User: The target is a YokE-like PH domain-containing protein from Poribacteria bacterium.

Target sequence: MAEFEYFPEHIRKTVLEHITPDEKIEMCFIAGSSISFSKDFVIITSKRVMVVDERTMGYLGKLYVNIKENVLIEDIESIKIYKSPINRLFRQASIGLKVDRYEYLINNGSAGEINKAVKLINEIRQKLVKN

Starting nanobody, numbered sequentially: EVQLVESGGGLVQPGGSLRLSCAASGGTISNSIVGWFRQAPGKEREFVAAISPSDGSTAYADSVKGRFTISADNSKNTAYLQMNSLKPEDTAVYYCAKMENFFNADWGQGTLVTVSS

The two are predicted to dock like this:
């Protein structure tokens, strides 16, 4: 499912500026919640997982793109799925990506998208090891 | 259009109790998730409790578990938050939300709860 073309232009430009020309976008989705006033754009490429959001700053309300996470898939040691109490009510989940001593989070995606993302990341990890 | 009206806030001493009500009109709560959120001065709005009125499933923030109880009365189209053993850190504006999914919510205007000696 290729939904990247439907992301806002400034999000798309920022993502493309931070990946290499040979990187392919394999999956993307929106995570977060209007309840917590969060909206995270999640992009999974052939090499990395990026999480970006929009921020406003200054009295003019100028939008800018914030890169919350930029994790190379080859560095991921393990993946955990988390479900908070409110996640269960909304059929949501979160992913923890373990890299060395740190855990990078993708919070509050739909359970279906989270499961697909975990499967895809693991498939890419196996490809990178075999190369 | 859905309207949510919170009531029951006020000033209470530590250890006290309050019961908040969230009355909905212009839509039913039985087909959605209804929740309570709070915002203290200088902090972001945070989750407190939520209920699915159709099956009675509930969720609580760790900070309120065991002290707060959410409930719903579908016949009155109203959700309730029973707050016991109140602490100063519970001081906040409490908001009710009706949520069909996590991206779409209708919010009430809020009711102030002050816990102070």
């Amino acid at each position: 499912m290729a939904e990247f073309e439907y992301f806002p232009e400034h999000i798309r430009k920022t993502v493309l500026e931070h990946i290499t020309p040979d990187e392919k976008i394999e999956m993307c989705f929106i995570a977060g919640s209007s309840i917590s006033f969060s909206k995270d754009f999640v992009i999974i490429t052939s090499k990395r997982v990026m999480v970006v959001d929009e921020r406003t700053m200054g009295y003019l309300g100028k939008l800018y793109v914030n890169i919350k996470e930029n994790v190379l898939i080859e560095d991921i040691e393990s993946i955990k799925i988390y479900k908070s109490p409110i996640n269960r009510l909304f059929r949501q989940a979160s992913i923890g990506l373990k890299v060395d001593r740190y855990e990078y989070l993708i919070n509050n995606g739909s359970a279906g998208e989270i499961n697909k993302a975990v499967k895809l990341i693991n498939e890419i990890r196996q490809k990178l090891v075999k190369n | 259009e859905v309207q949510l009206v919170e009531s029951g806030g006020g000033l209470v001493q530590p250890g006290g109790s309050l019961r908040l009500s969230c009355a909905a009109s212009g839509g039913t709560i039985s087909n959605s998730i209804v929740g309570w959120f709070r915002q203290a001065p200088g902090k972001e709005r945070e989750f407190v409790a939520a209920i699915s009125p159709s099956d009675g499933s509930t969720a609580y923030a760790d900070s309120v578990k065991g002290r707060f109880t959410i409930s719903a009365d579908n016949s009155k189209n109203t959700a309730y938050l029973q707050m016991n053993s109140l602490k100063p850190e519970d001081t906040a504006v409490y908001y009710c939300a009706k949520m069909e999914n996590f991206f779409n919510a209708d919010w009430g205007q809020g009711t102030l709860v002050t816990v102070s000696s």

Reply: All structures and binding effects here come from computational predictions, not measurements.

User: In the first trial, does p.Met99Tyr + p.Asn101Thr improve, impair or maintain binding?

Reply: It likely improves it greatly. The starting nanobody has no reliable docking position, but this variant does. In CDR3, Tyr99 hydrogen-bonds to the backbone of target Ser34 and lies against target Ser34, Phe37 and Phe90. Thr101 makes no consistent contact. An aromatic ring plausibly suits the two phenylalanines, though the swaps are not tested apart. Both carry forward in the template, the best design so far.

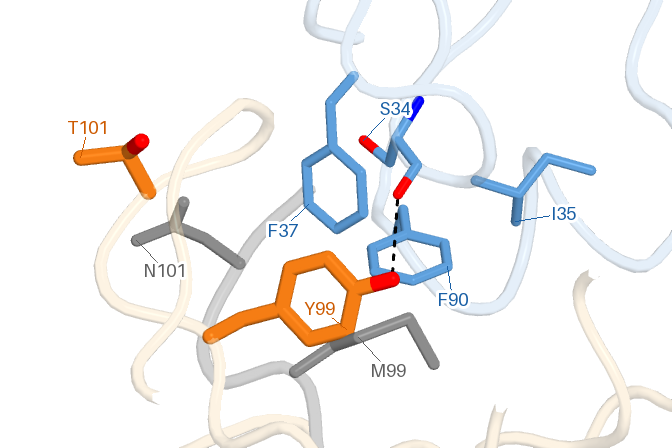
The p.Met99Tyr + p.Asn101Thr swaps near target Ser34, Phe37 and Phe90, with old side chains gray, new ones orange and target residues blue. Dashes in these pictures mark polar contacts in a single prediction; the text follows the consensus of the predictions, so the two can differ.

User: Which way does p.Ser52Val + p.Asp55Trp + p.Phe102Ser shift affinity?

Reply: Predicted affinity drops sharply, and no dependable complex forms. In the template's CDR2, Ser52 only grazes target Leu89 and Asp55 has no regular partner. Phe102, in CDR3, rests on target Gln92 and Ser110 and makes a backbone hydrogen bond to Ser34. Losing its ring may matter most, but any of the three swaps could contribute.

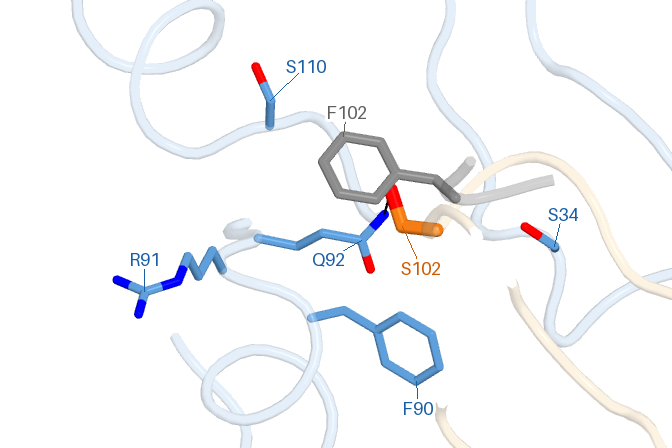
The p.Phe102Ser swap near target Ser34, Gln92 and Ser110.

User: Is p.Ser57Arg + p.Ala59Gly + p.Phe102Leu deleterious to binding?

Reply: Yes, severely so in the prediction, which finds no convincing placement. In CDR2, arginine replaces a serine that skims target Leu89, and glycine removes the methyl group that Ala59 sets against target Ile86 and Leu89. Leu102 stays hydrophobic but lacks the flat ring. Blame cannot be assigned to one swap.

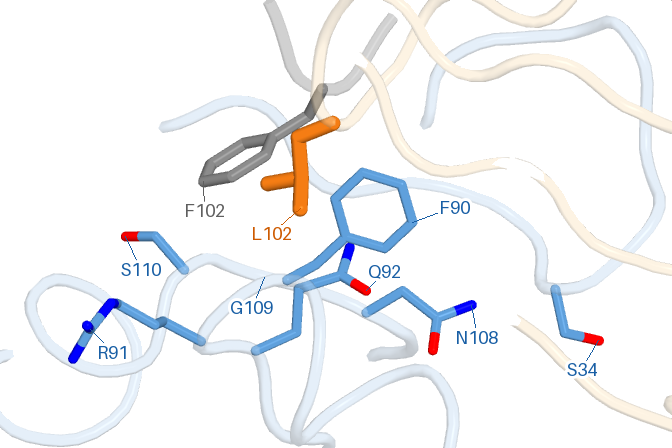
The p.Phe102Leu swap near target Ser34, Phe90 and Gln92.

User: With p.Ile51Met + p.Tyr99Arg + p.Phe102Tyr, would the complex be more or less stable?

Reply: It is predicted to be far less stable, with no settled binding mode. CDR2's Ile51 has little contact with target Leu89 to lose. Arg99 trades the ring beside target Phe37 and Phe90 for a flexible, charged chain, probably a poor match. The hydroxyl added at 102 cannot be judged separately.

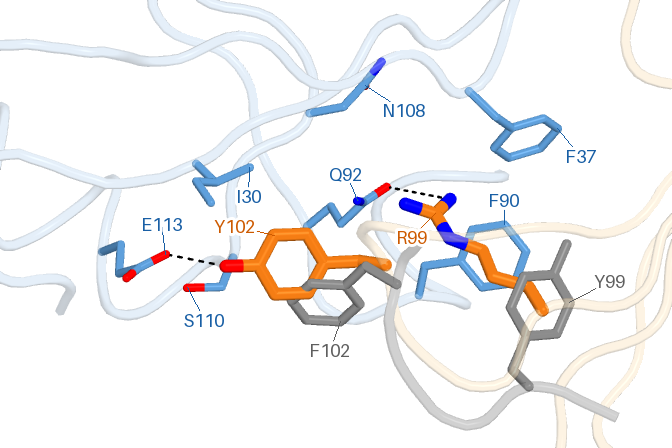
The p.Phe102Tyr and p.Tyr99Arg swaps near target Phe37, Phe90 and Gln92.

User: Does p.Ile33Val + p.Ile51Asp bind more tightly or more loosely than the template?

Reply: Much more loosely, the prediction suggests, and the docking becomes uncertain. Ile33, in CDR1, leans on target Leu89 and Phe90, which the shorter valine may reach less well. Position 51 usually faces a nanobody's core, so aspartate there could unsettle CDR2.

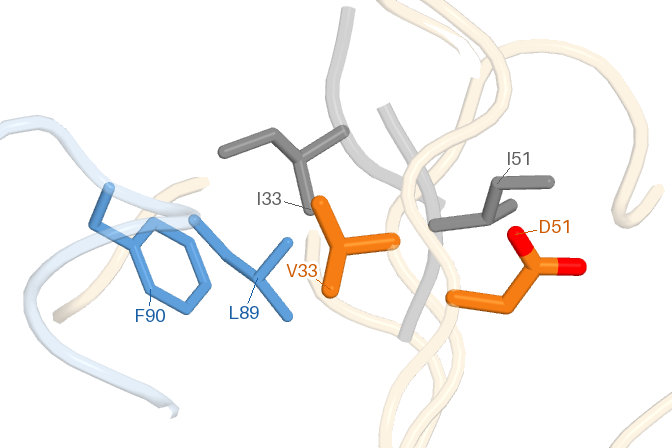
The p.Ile33Val + p.Ile51Asp swaps with target Leu89 and Phe90.

User: Does p.Ser57Gly + p.Tyr99Asn improve, impair or maintain binding?

Reply: It likely impairs it badly. Gly57 brushes target Leu89 just as serine does, but Asn99 only grazes target Ser34 and Phe90, without tyrosine's hydrogen bond or Phe37 contact. Binder Phe102 gains packing on Gly32 and Ser34 but loses its hydrogen bond and Ser110, while Ala59 leaves Leu89. Asparagine appears too small to stand in for the ring.

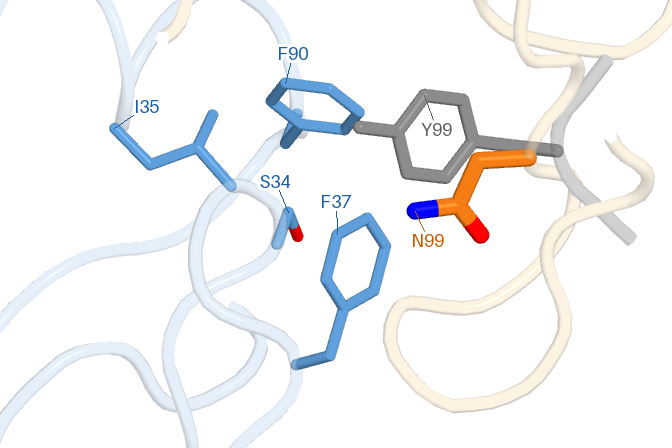
The p.Tyr99Asn swap near target Ser34, Phe37 and Phe90.

User: Where does p.Ile51Asp + p.Ala59Tyr + p.Phe103Met move affinity?

Reply: Steeply downward in the prediction, leaving no trustworthy arrangement. CDR3's Phe103 covers target Ile30, Ala31, Gly32 and Lys39 in the template, and methionine may cover them less well. Tyrosine could also crowd the spot where Ala59 meets target Ile86 and Leu89, and Asp51 is again a suspect.

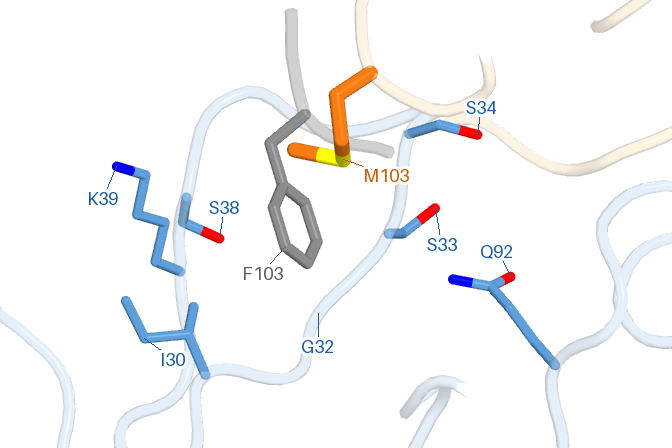
The p.Phe103Met swap near target Ile30, Gly32 and Lys39.

User: Would p.Ala59Arg + p.Asn104Arg harm binding?

Reply: Yes, the predicted harm is large, and the nanobody has no clear placement. Arg59 brings bulk and charge where alanine meets hydrophobic target Ile86 and Leu89, close to positive Arg88, which seems unfavorable. CDR3's Asn104 hardly reaches target Phe37, so its share is unclear.

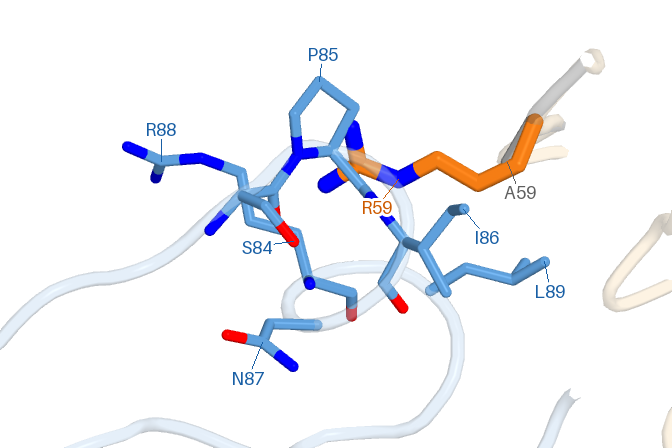
The p.Ala59Arg swap, overlaid on the earlier design's pose, near target Ile86, Arg88 and Leu89.

User: Does p.Ala50Pro + p.Ala105Val make the complex more or less stable?

Reply: It is predicted to be about equally stable. In CDR2, Pro50 presses on target Leu89 and Phe90, which alanine only skims. In CDR3, Val105 keeps alanine's contact with target Phe37. Binder Phe102 picks up Phe90, but Ala59 loses Leu89, so gains and losses may cancel. The template stays unchanged.

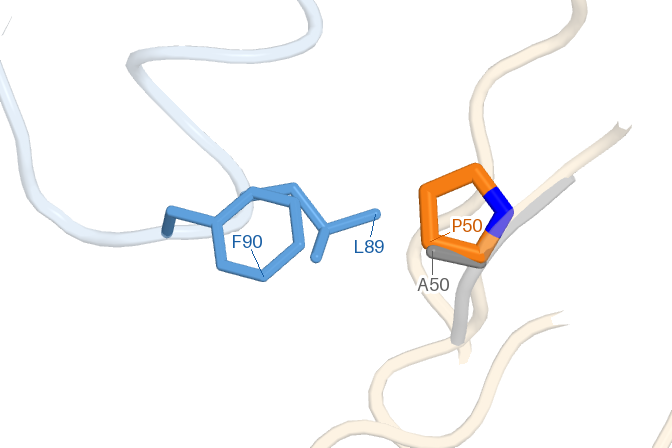
The p.Ala50Pro swap with target Leu89 and Phe90.

User: Is binding tighter or looser with p.Ser52Lys + p.Asn104Ile?

Reply: Far looser, as modelled. Ser52's light touch on target Leu89 gives way to a lysine near target Arg91, pairing like charges with no compensating hydrogen bond. Ile104 settles on target Phe37 and binder Phe102 gains Phe90, but Tyr99 loses Phe37 and Phe103 loses Ala31 and Gly32. Repulsion, displaced CDR3 packing or both could be responsible.

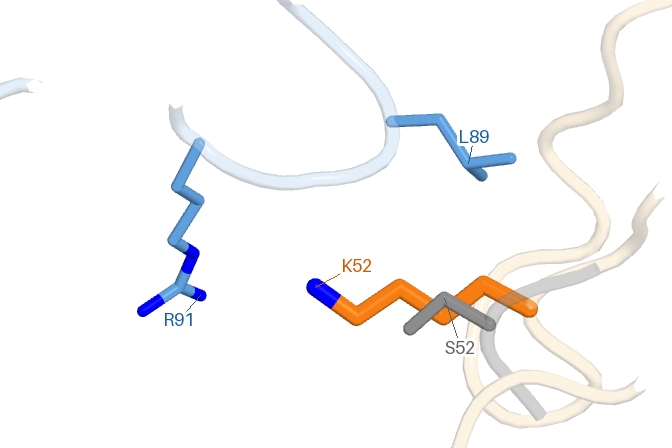
The p.Ser52Lys swap with target Leu89 and Arg91.

User: Does p.Ile33Asp + p.Tyr99Lys improve, impair or maintain binding?

Reply: It likely impairs it heavily, and no reliable complex emerges. Ile33 normally contacts target Leu89 and Phe90, and Tyr99 contacts target Phe37 and Phe90. Both swaps put charges against this nonpolar surface, where shedding their water is probably costly.

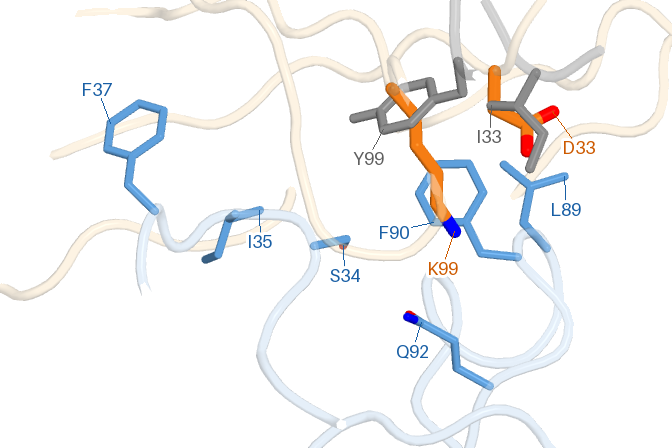
The p.Tyr99Lys and p.Ile33Asp swaps near target Phe37, Leu89 and Phe90.

User: In which direction does p.Ser52Arg + p.Tyr99Trp shift affinity?

Reply: Upward; affinity likely rises. Where serine scarcely meets the target, Arg52 hydrogen-bonds to the backbone of target Arg88 and Leu89 and lies along Leu89 and Arg91. Those contacts, absent with lysine, may outweigh the like charge of Arg91. Trp99 loses packing on target Ser34 but keeps the hydrogen bond to its backbone and the contacts with Phe37 and Phe90. Neither swap can take sole credit, and both join the template.

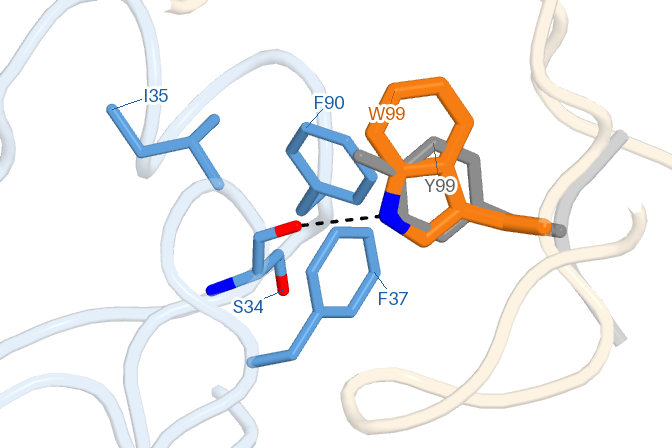
The p.Tyr99Trp swap near target Ser34, Phe37 and Phe90.

User: Is p.Arg52Asp + p.Ser57Asp + p.Phe103Leu deleterious?

Reply: Yes, strongly, according to the prediction. Asp57 forms a salt bridge with target Arg88, but Asp52 gives up arginine's hydrogen bonds and merely brushes Leu89. The nanobody shifts, and Leu103 holds none of phenylalanine's contacts. Binder Trp99 and Ala105 both lose target Phe37, although Phe102 gains Phe90. Losing the Arg52 anchor may be what lets the binder move.

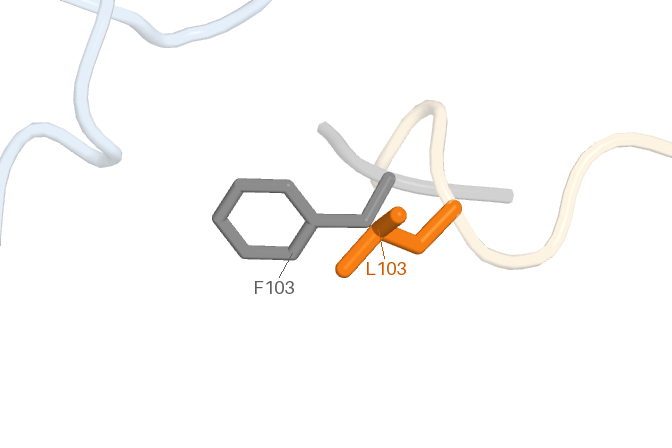
The p.Phe103Leu swap with the old binder overlaid on the new pose, and no target residue near enough to draw.

User: Would p.Ser57Asp + p.Glu100Arg + p.Phe103Leu leave the complex more or less stable?

Reply: More stable, in the prediction. Asp57 goes beyond serine's faint contact, packing against target Arg88 and Leu89 and forming a salt bridge with Arg88. Leu103 keeps target Gly32 and Lys39 and trades Ile30 and Ala31 for Phe37. Binder Phe102 leaves Gln92 and gains Ala31 and Gly32, while Trp99 regains packing on Ser34.

Two of these swaps also appear in the previous trial, which suggests that Arg52 matters. However, Arg100 in CDR3 differs too, and since neither it nor glutamate steadily touches the target, contacts do not explain its role. All three swaps enter the template.

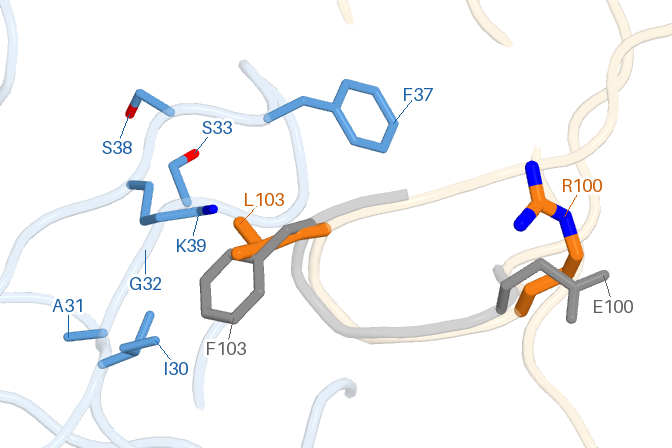
The p.Phe103Leu and p.Glu100Arg swaps with target Gly32, Phe37 and Lys39.

User: Does p.Trp99Phe + p.Phe102Pro tighten or loosen binding?

Reply: It is expected to loosen it greatly. Phe99 touches target Ser34, Ile35 and Phe90, but loses Phe37 and has no side-chain donor for the hydrogen bond. Pro102 bonds to Ser34 through its backbone, yet abandons target Ile30, Ala31 and Gly32 for Phe90 and Gln92. Binder Phe37, Leu103 and Ala105 all lose target Phe37. New contacts from binder Arg45 to that ring, and from Leu103 to Ser33 and Ser34, apparently fail to compensate.

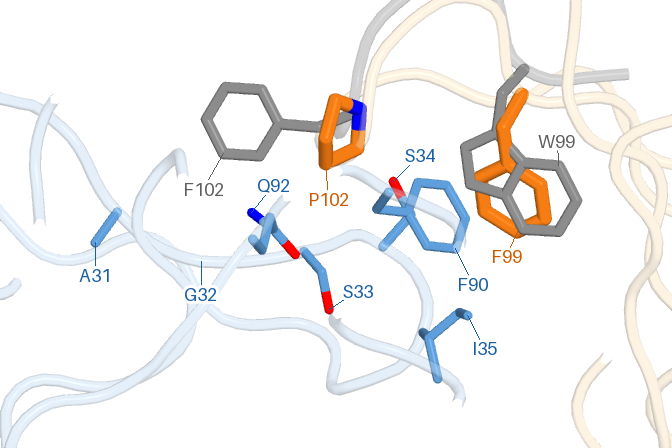
The p.Phe102Pro and p.Trp99Phe swaps near target Gly32, Ser34 and Phe90.

User: Does p.Ala59Ser + p.Phe102Leu improve, impair or maintain binding?

Reply: It likely impairs it severely, with no credible docking. Serine adds a hydroxyl where Ala59 nestles against nonpolar target Pro85, Ile86 and Leu89. Leucine removes the ring lying over target Ile30, Ala31 and Gly32. Either could be costly.

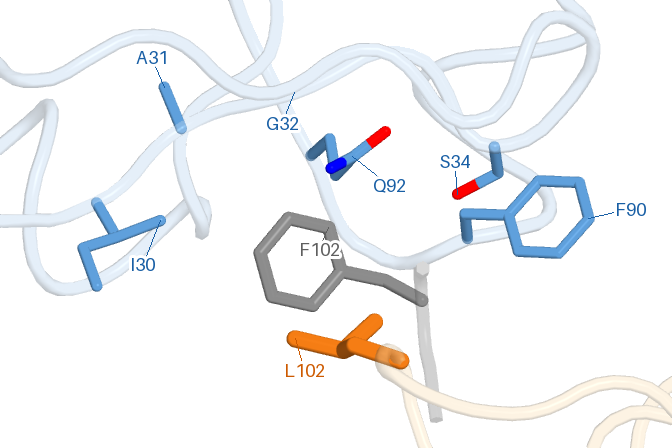
The p.Phe102Leu swap, overlaid on the earlier design's pose, near target Ile30, Ala31 and Gly32.

User: Which way does affinity go with p.Phe102Trp + p.Ala105Gly?

Reply: Predicted affinity falls a long way. Trp102 keeps phenylalanine's contacts and adds target Phe90 and Gln92. But Gly105 loses alanine's hold on target Phe37, as do binder Phe37 and Trp99, and Trp99 also loses its hydrogen bond to Ser34. The bigger ring or the more flexible glycine may disturb the loop.

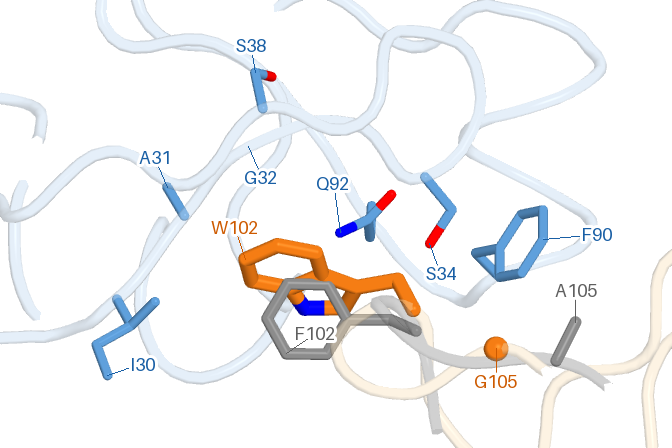
The p.Phe102Trp + p.Ala105Gly swaps near target Gly32, Ser34 and Phe90.

User: Which design is best overall, and what does this target want?

Reply: The best is the template carrying p.Ser52Arg + p.Ser57Asp + p.Met99Trp + p.Glu100Arg + p.Asn101Thr + p.Phe103Leu. It has a confidently modelled interface and is predicted to bind far better than the start.

Its sequence is: EVQLVESGGGLVQPGGSLRLSCAASGGTISNSIVGWFRQAPGKEREFVAAIRPSDGDTAYADSVKGRFTISADNSKNTAYLQMNSLKPEDTAVYYCAKWRTFLNADWGQGTLVTVSS

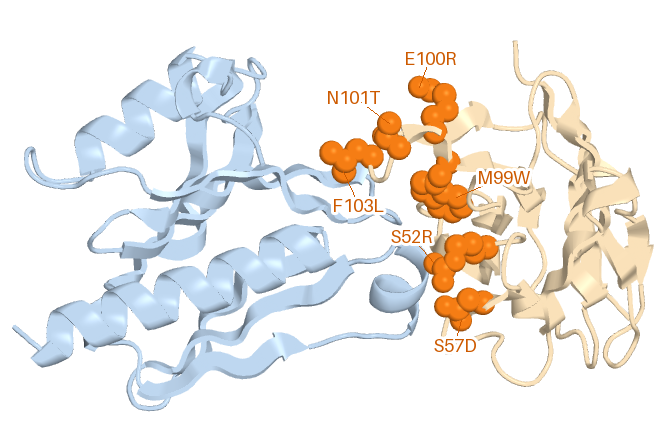
The whole final complex, with the target pale blue, the binder pale orange and side chains that differ from the start as orange spheres.

The predictions favor hydrophobic cover on two neighboring patches, secured by a few polar links. On the target's stretch from Ile30 to Lys39, they favor an aromatic hydrogen-bond donor at binder position 99, tryptophan or tyrosine, that spans target Phe37 and Phe90 and reaches the Ser34 backbone. Binder Phe102 covers target Ile30 through Gly32, while binder Leu103, Ala105 and framework Phe37 and Trp107 surround target Phe37. Framework Phe47 meets target Ile35 and Ile86.

Along the target's helix, they favor hydrophobic Ile33 against Leu89 and Phe90, and small, nonpolar Ala59 against Pro85, Ile86 and Leu89. Binder Arg52 bonds to the Leu89 backbone, and target Arg88 pairs with both the charge of Asp57 and the backbone of Thr58.

Since every trial combines swaps, the cautions are inferences. The predictions disfavor designs that put charged or small polar residues at 99, replace Ile33, Ile51, Ala59 or Phe102, or loosen the packing around target Phe37, even when they add contacts elsewhere.